A methionine in a loop of the target, a DUF2251 domain-containing protein from Sphingomonas, sits between two aromatic side chains of the starting nanobody. All structures and effects here are computed rather than measured, with each outcome drawn from a comparison of modelled interfaces.

Target: MPHHFAVIDIYESAIQSKGQFGVVFKRDDESAYFYLLDMHKPAGNAIIAALDVGPAISVRSDAPVRVRWSEVSSVAGLFVGDVLTAIFETHSDEPKGRFVMHEDFRLF

Starting nanobody: QVQLQESGGGLVQAGGSLRLSCAASGNIFSNSFMGWYRQAPGKEREFVAGISSSGTYYADSVKGRFTISRDNAKNTVYLQMNSLKPEDTAVYYCAAYDLRGLTAYWGQGTQVTVSS

Predicted structure:
């Protein structure tokens, strides 16, 4: 039973240097999600993809989370304790988030 | 609540210049991105220019001609439009994206008409 801190929403964000896409990591006491946003879409629904990263976060709940873009590969990465954990690839018409495989480390 | 109000539109001859302003009220600077979008008759609304804490962004069709800037003291974003062309004719909308709340806010738009 945690009594040392108030429950605080945690989030990190990064915008691609070309400005079309952004990513947001958002975590509260019930969930943790990695979102892909299309900043070129008009009003209402900038979120174009979402990945539930709760399972990947729960084992290391005190590890820092960062998000950033690999501008060369047009890929956004979620890092838990400096370890690349999940990505969005923006090359397709329907981008999907996924957890990383060994070869993905070369994208950063 | 965030409210955005555009101004500075009007009629201008090709080759001329206009400066658009977008004044914001409320907690707009908890947002990390503000942008300008435009919609010409019969066309879809398209991105023009954006600004965040990390930089500025432009659609290819306006690079080198338009400049976006921000005055944080006045809660205002500007779009300086130079070398205007008839194809720049559109209603220009200011938008603010609150990335933390995942919410977008829009102004009502201002008409820009470029005559030949």

Numbering runs sequentially along each chain, not by an antibody scheme. The methionine is target M39, flanked by the binder's F33 and Y97. Every change is in the binder, and each mutant is built from and compared with the reference, the best design so far.

## Mutant 1

Y57 in CDR2 rests on target I15, S17 and G19. What is Y57W likely to do to binding?

Prediction: Likely diminish it. The binder has no reliable placement, perhaps because the larger ring fits poorly against this target loop.

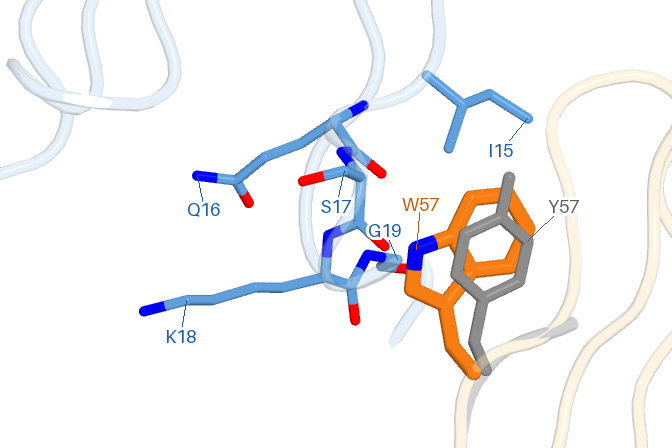
Y57W overlaid on the reference pose near target I15, S17 and G19, with the old side chain gray, the new one orange and target residues blue. The close-ups each come from a single predicted structure, whose polar contacts are dashed; some don't hold up in repeat predictions, and the text doesn't count them.

## Mutant 2

F33 in CDR1 lies against target I15 and M39. Is the F33Y mutant expected to lose affinity?

Prediction: No, it gains affinity and becomes the reference. Y33 keeps target M39 but leaves I15. Its hydroxyl may suit a partly exposed spot, though no new hydrogen bond explains the gain.

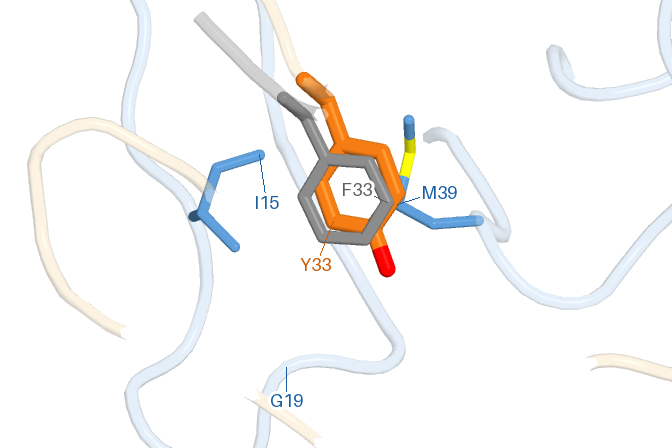
F33Y beside target I15, G19 and M39.

## Mutant 3

In CDR3, Y97 contacts target M39 and A46, G101 grazes target K26, and A104 meets target A43. Would Y97V/G101W/A104M tighten or loosen the modelled grip?

Prediction: Neither, likely, so the reference stays. All three new side chains make only glancing contact, while binder N31 settles against target Y11. Gains and losses may cancel.

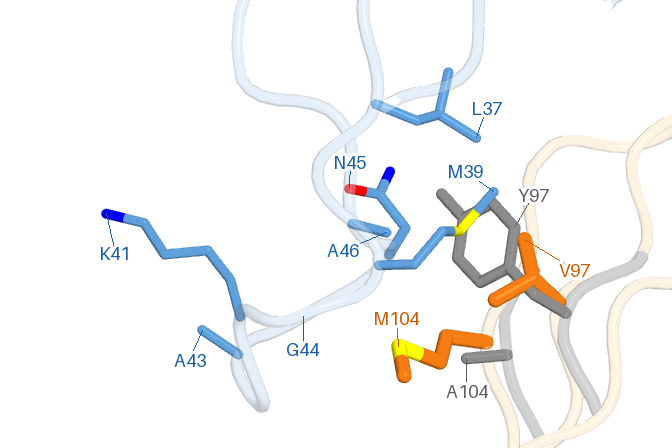
Y97V/A104M near target L37, M39, A43 and A46.

## Mutant 4

Y33 and Y97 share target M39, and Y97 also reaches target A46. Is tighter or looser binding expected after Y33E/Y97F?

Prediction: Much looser. No dependable complex emerges. A charge beside the greasy methionine is a plausible cause, but the two changes cannot be separated.

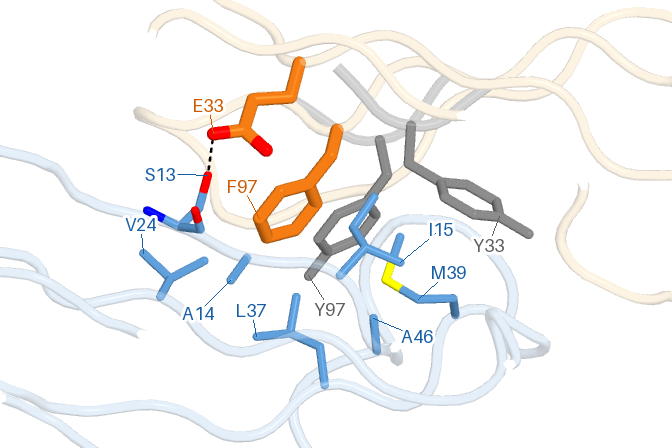
Y33E/Y97F near target I15, M39 and A46.

## Mutant 5

S52 in CDR2 only brushes target I15. Rate S52L: helps, hurts, or neutral?

Prediction: Hurts badly. L52 makes fuller contact with target I15, so the contacts do not explain the setback.

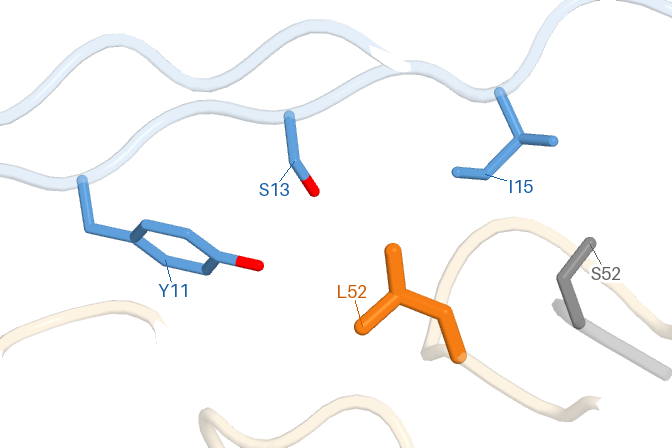
S52L beside target Y11, S13 and I15.

## Mutant 6

In CDR3, L99 touches target V24, and L102 nestles among target V24, Y35, L37 and I47. What is L99T/L102I likely to do to binding?

Prediction: Likely diminish it greatly. The binder's position becomes uncertain. Both replacements branch close to the backbone, and threonine is shorter and more polar, so either may fit this hydrophobic patch poorly.

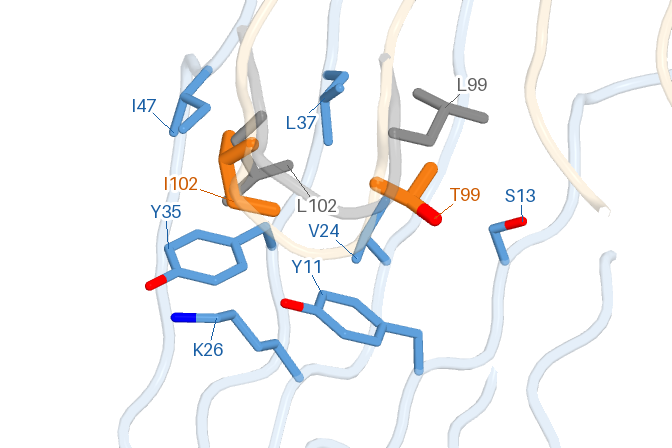
L99T/L102I among target V24, Y35, L37 and I47.

## Mutant 7

L99 sits against target V24, on a strand. Is the L99E mutant expected to lose affinity?

Prediction: Yes, much affinity is lost. No convincing arrangement is found, probably because burying a carboxylate on a nonpolar surface strips away its water without offering a partner.

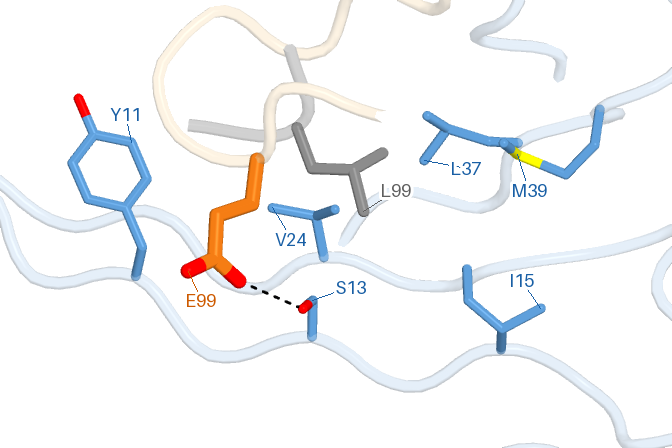
L99E near target I15, V24 and L37.

## Mutant 8

In the current reference, Y57 lies along target I15, K18 and G19. Would Y57L tighten or loosen the modelled grip?

Prediction: Loosen it. L57 meets target G19 and Q20, and the binder seems to shift. Its Y37 gains target K41 and P42, but Y97 trades target M39 for G44, R100 loses its backbone hydrogen bond to target K26, and L102 leaves target L37. A purely nonpolar side chain may suit this loop poorly.

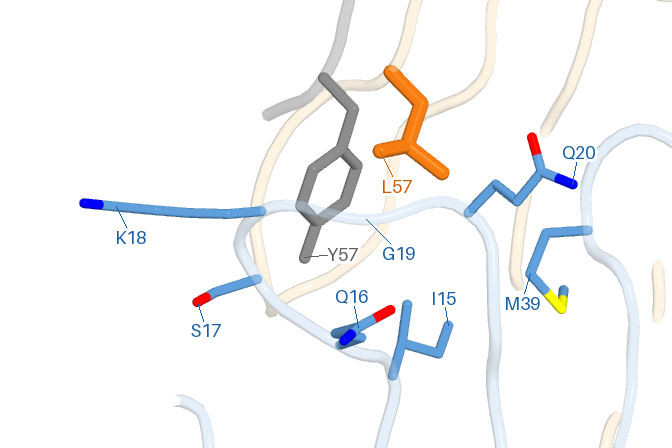
Y57L beside target I15, K18, G19 and Q20.

## Mutant 9

In CDR3, D98 has no lasting partner, G101 skims target K26, and R100 leans on target Y11 while its backbone hydrogen-bonds to that same lysine. Is tighter or looser binding expected after D98R/R100Y/G101R?

Prediction: Looser. Y100 rests on target Y11 and bonds to it through the binder backbone, R101 grazes it, and R98 stays free. Losing the link to target K26, or adding positive charge near it, may be responsible.

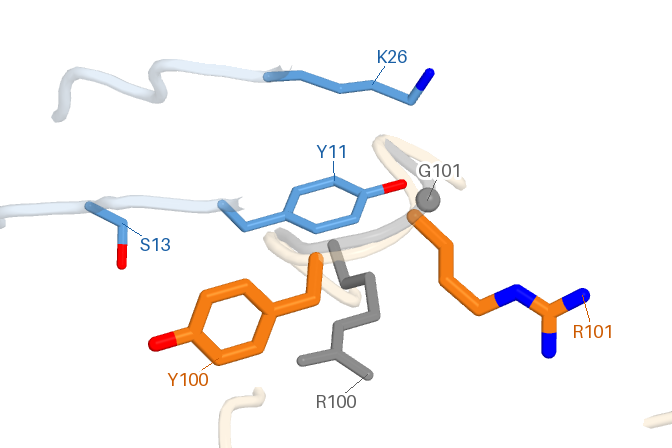
R100Y/G101R near target Y11, S13 and K26.

## Mutant 10

S52 lightly touches target I15, and A104 sits on target A43. Rate S52Y/A104Y: helps, hurts, or neutral?

Prediction: Helps greatly, and this becomes the reference. Y52 rests on target I15, and Y104 spreads over target P42, N45 and A46. Binder Y97 gains a hydrogen bond to the backbone of target N45, while binder Y37 and L102 pick up target P42 and K26 respectively. The ring at 104 plausibly covers loop surface that alanine cannot reach, though either change may contribute.

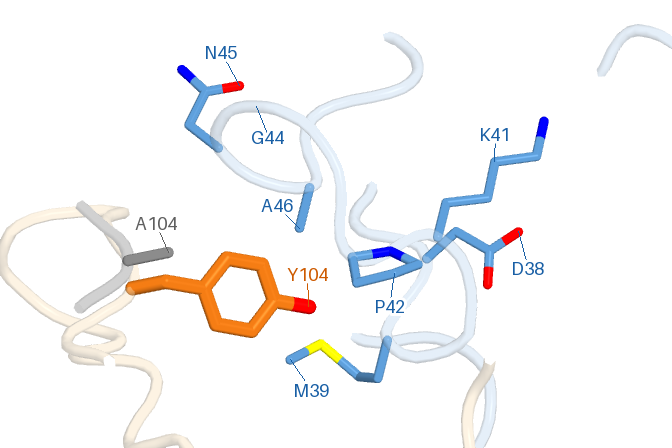
A104Y against target P42, N45 and A46.

## Mutant 11

Y97 now contacts target L37, M39, N45 and A46 and hydrogen-bonds to the N45 backbone. What is Y97H likely to do to binding?

Prediction: Likely diminish it sharply. H97 keeps only target M39, and binder L102 and Y104 lose target K26 and P42 respectively. Histidine is probably too short to bridge strand and loop. Valine is tolerated in mutant 3, but with different neighbors and before that hydrogen bond forms.

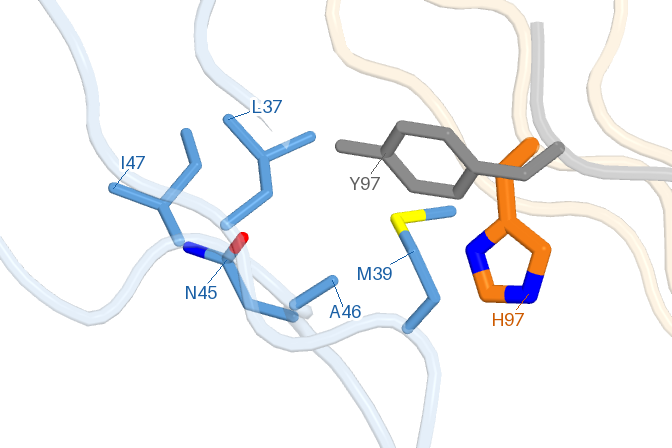
Y97H among target L37, M39, N45 and A46.

## Mutant 12

N31 in CDR1 hydrogen-bonds to target Y11, and Y52 covers target I15. Is the N31H/Y52A mutant expected to lose affinity?

Prediction: No, affinity is roughly preserved, and the reference stays. H31 just brushes target Y11, and A52 has no stable contact. Both old contacts appear dispensable, which suggests that Y104 matters more than Y52 in mutant 10.

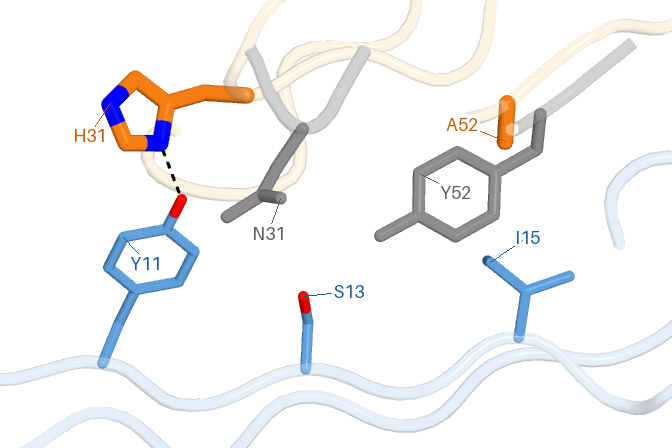
N31H/Y52A near target Y11, S13 and I15.

## Mutant 13

N31 bonds to target Y11, Y52 meets target I15, and Y97 spans target L37, M39, N45 and A46. Would N31A/Y52M/Y97N tighten or loosen the modelled grip?

Prediction: Loosen it severely. M52 still reaches target I15, but A31 and N97 hold nothing steadily, and binder Y57 leaves target K18. Given mutants 11 and 12, losing Y97 is the likeliest cause.

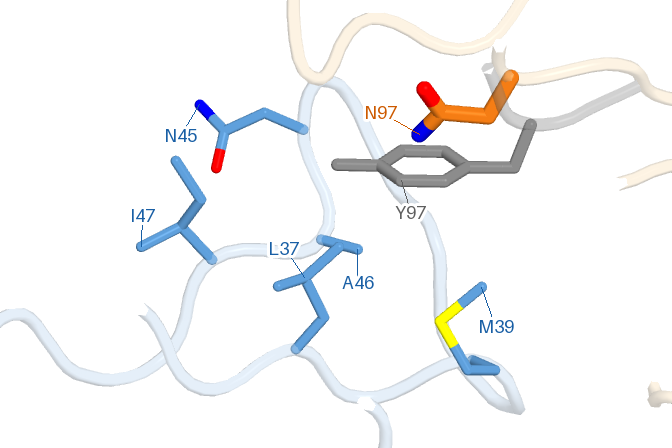
Y97N near target L37, M39, N45 and A46.

## Mutant 14

Y52 rests on target I15, its CDR2 neighbor S54 has no regular partner, and L99 touches target I15 and V24. Is tighter or looser binding expected after Y52N/S54R/L99F?

Prediction: Tighter, and all three changes enter the reference. F99 covers target S13, I15, V24 and L37, while N52 grazes target I15 and R54 stays free. Binder T103 and the Y104 backbone gain hydrogen bonds to target N45, although some contacts disappear, including binder N31's bond to target Y11. Phenylalanine probably fills the hydrophobic patch better, but it is not tested alone.

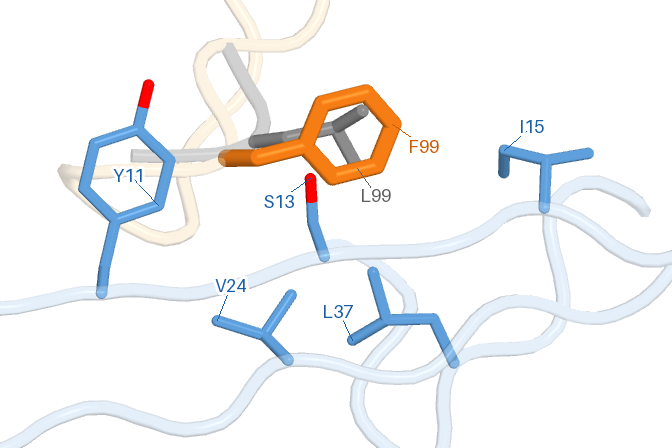
L99F against target S13, I15, V24 and L37.

## Mutant 15

Y33 contacts target M39, F99 lies across target S13, I15, V24 and L37, and G101 skims target K26. Rate Y33I/F99H/G101Y: helps, hurts, or neutral?

Prediction: Hurts a great deal. The binder cannot be placed with confidence. The missing ring at 33, greater polarity at 99 or bulk at 101 could each be to blame.

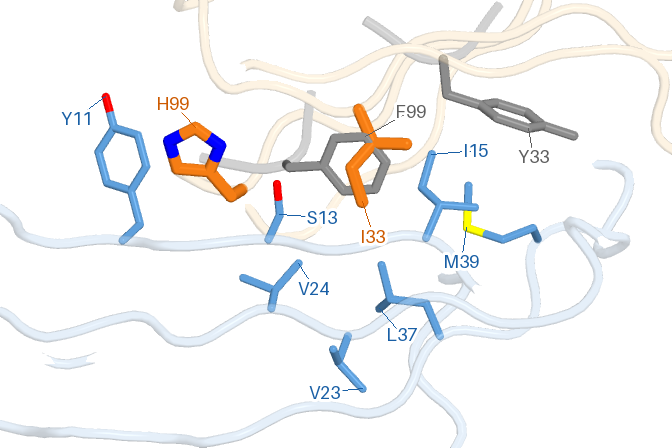
Y33I/F99H near target I15, V24, L37 and M39.

## Mutant 16

Y33 meets target M39, Y97 lies on target L37, M39 and N45, and both Y97 and T103 in CDR3 hydrogen-bond to that asparagine. What is Y33F/Y97L/T103D likely to do to binding?

Prediction: Likely diminish it drastically. No trustworthy complex results. Y33F undoes an earlier gain, and the other changes may disrupt the hydrogen bonds around target N45.

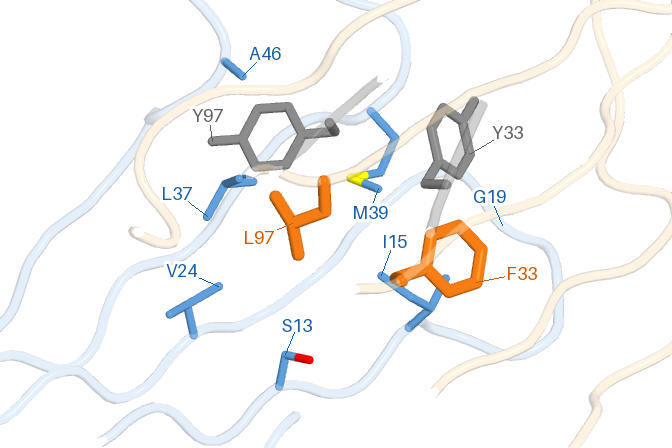
Y33F/Y97L near target I15, L37, M39 and A46.

## Mutant 17

Y57 now rests on target K18 and G19. Is the Y57N mutant expected to lose affinity?

Prediction: No, affinity is about the same, and the reference stays. N57 hydrogen-bonds to target H40 and the backbone of target G19. Elsewhere, binder N52, R54 and R100 gain contacts, while binder F99 leaves target I15. Polar bonds may make up for the lost ring.

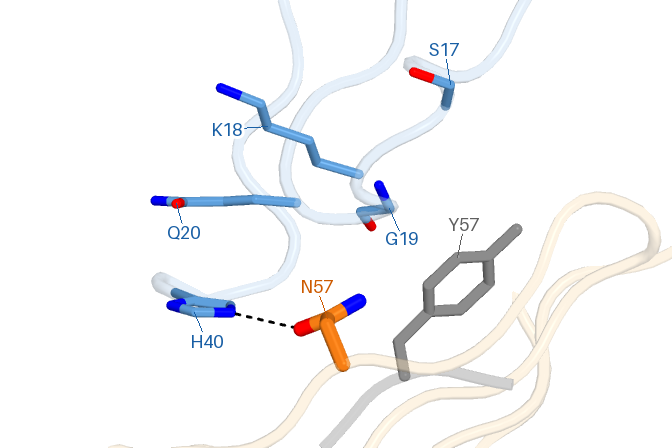
Y57N beside target K18, G19 and H40.

## The resulting design

The best design is mutant 14, which carries F33Y/S52N/S54R/L99F/A104Y and is predicted to bind far better than the starting nanobody.

Final sequence: QVQLQESGGGLVQAGGSLRLSCAASGNIFSNSYMGWYRQAPGKEREFVAGINSRGTYYADSVKGRFTISRDNAKNTVYLQMNSLKPEDTAVYYCAAYDFRGLTYYWGQGTQVTVSS

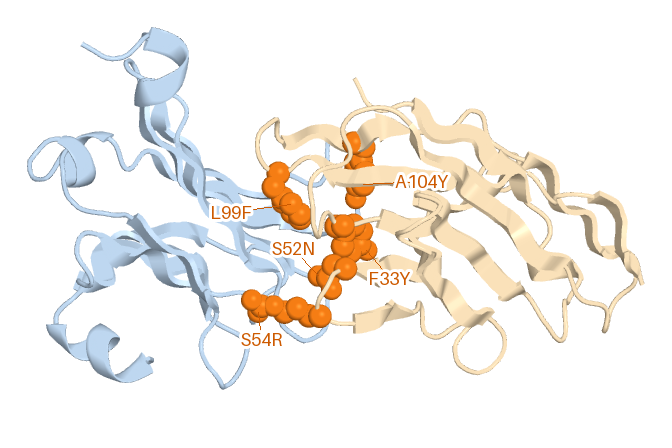
The final complex, with the target pale blue, the binder pale orange and side chains that differ from the start as orange spheres.

## What this target wants

The predictions favor hydrophobic CDR3 side chains on the target's strands: F99 over target I15, V24 and L37, and L102 against target V24, Y35 and I47. Along the target loop from M39 to A46, they favor tyrosines at binder positions 33, 97 and 104, with Y97, T103 and the Y104 backbone hydrogen-bonding to target N45. Framework Y37, F47 and W106 also meet this loop, but are never varied.

Binder positions 31 and 52 look more permissive, although leucine at 52 fares badly. Position 57 accepts tyrosine or asparagine better than tryptophan or leucine. Above all, the predictions argue against charge or polarity at 99, losing the ring at 33, and shortening Y97 once it bonds to the target loop.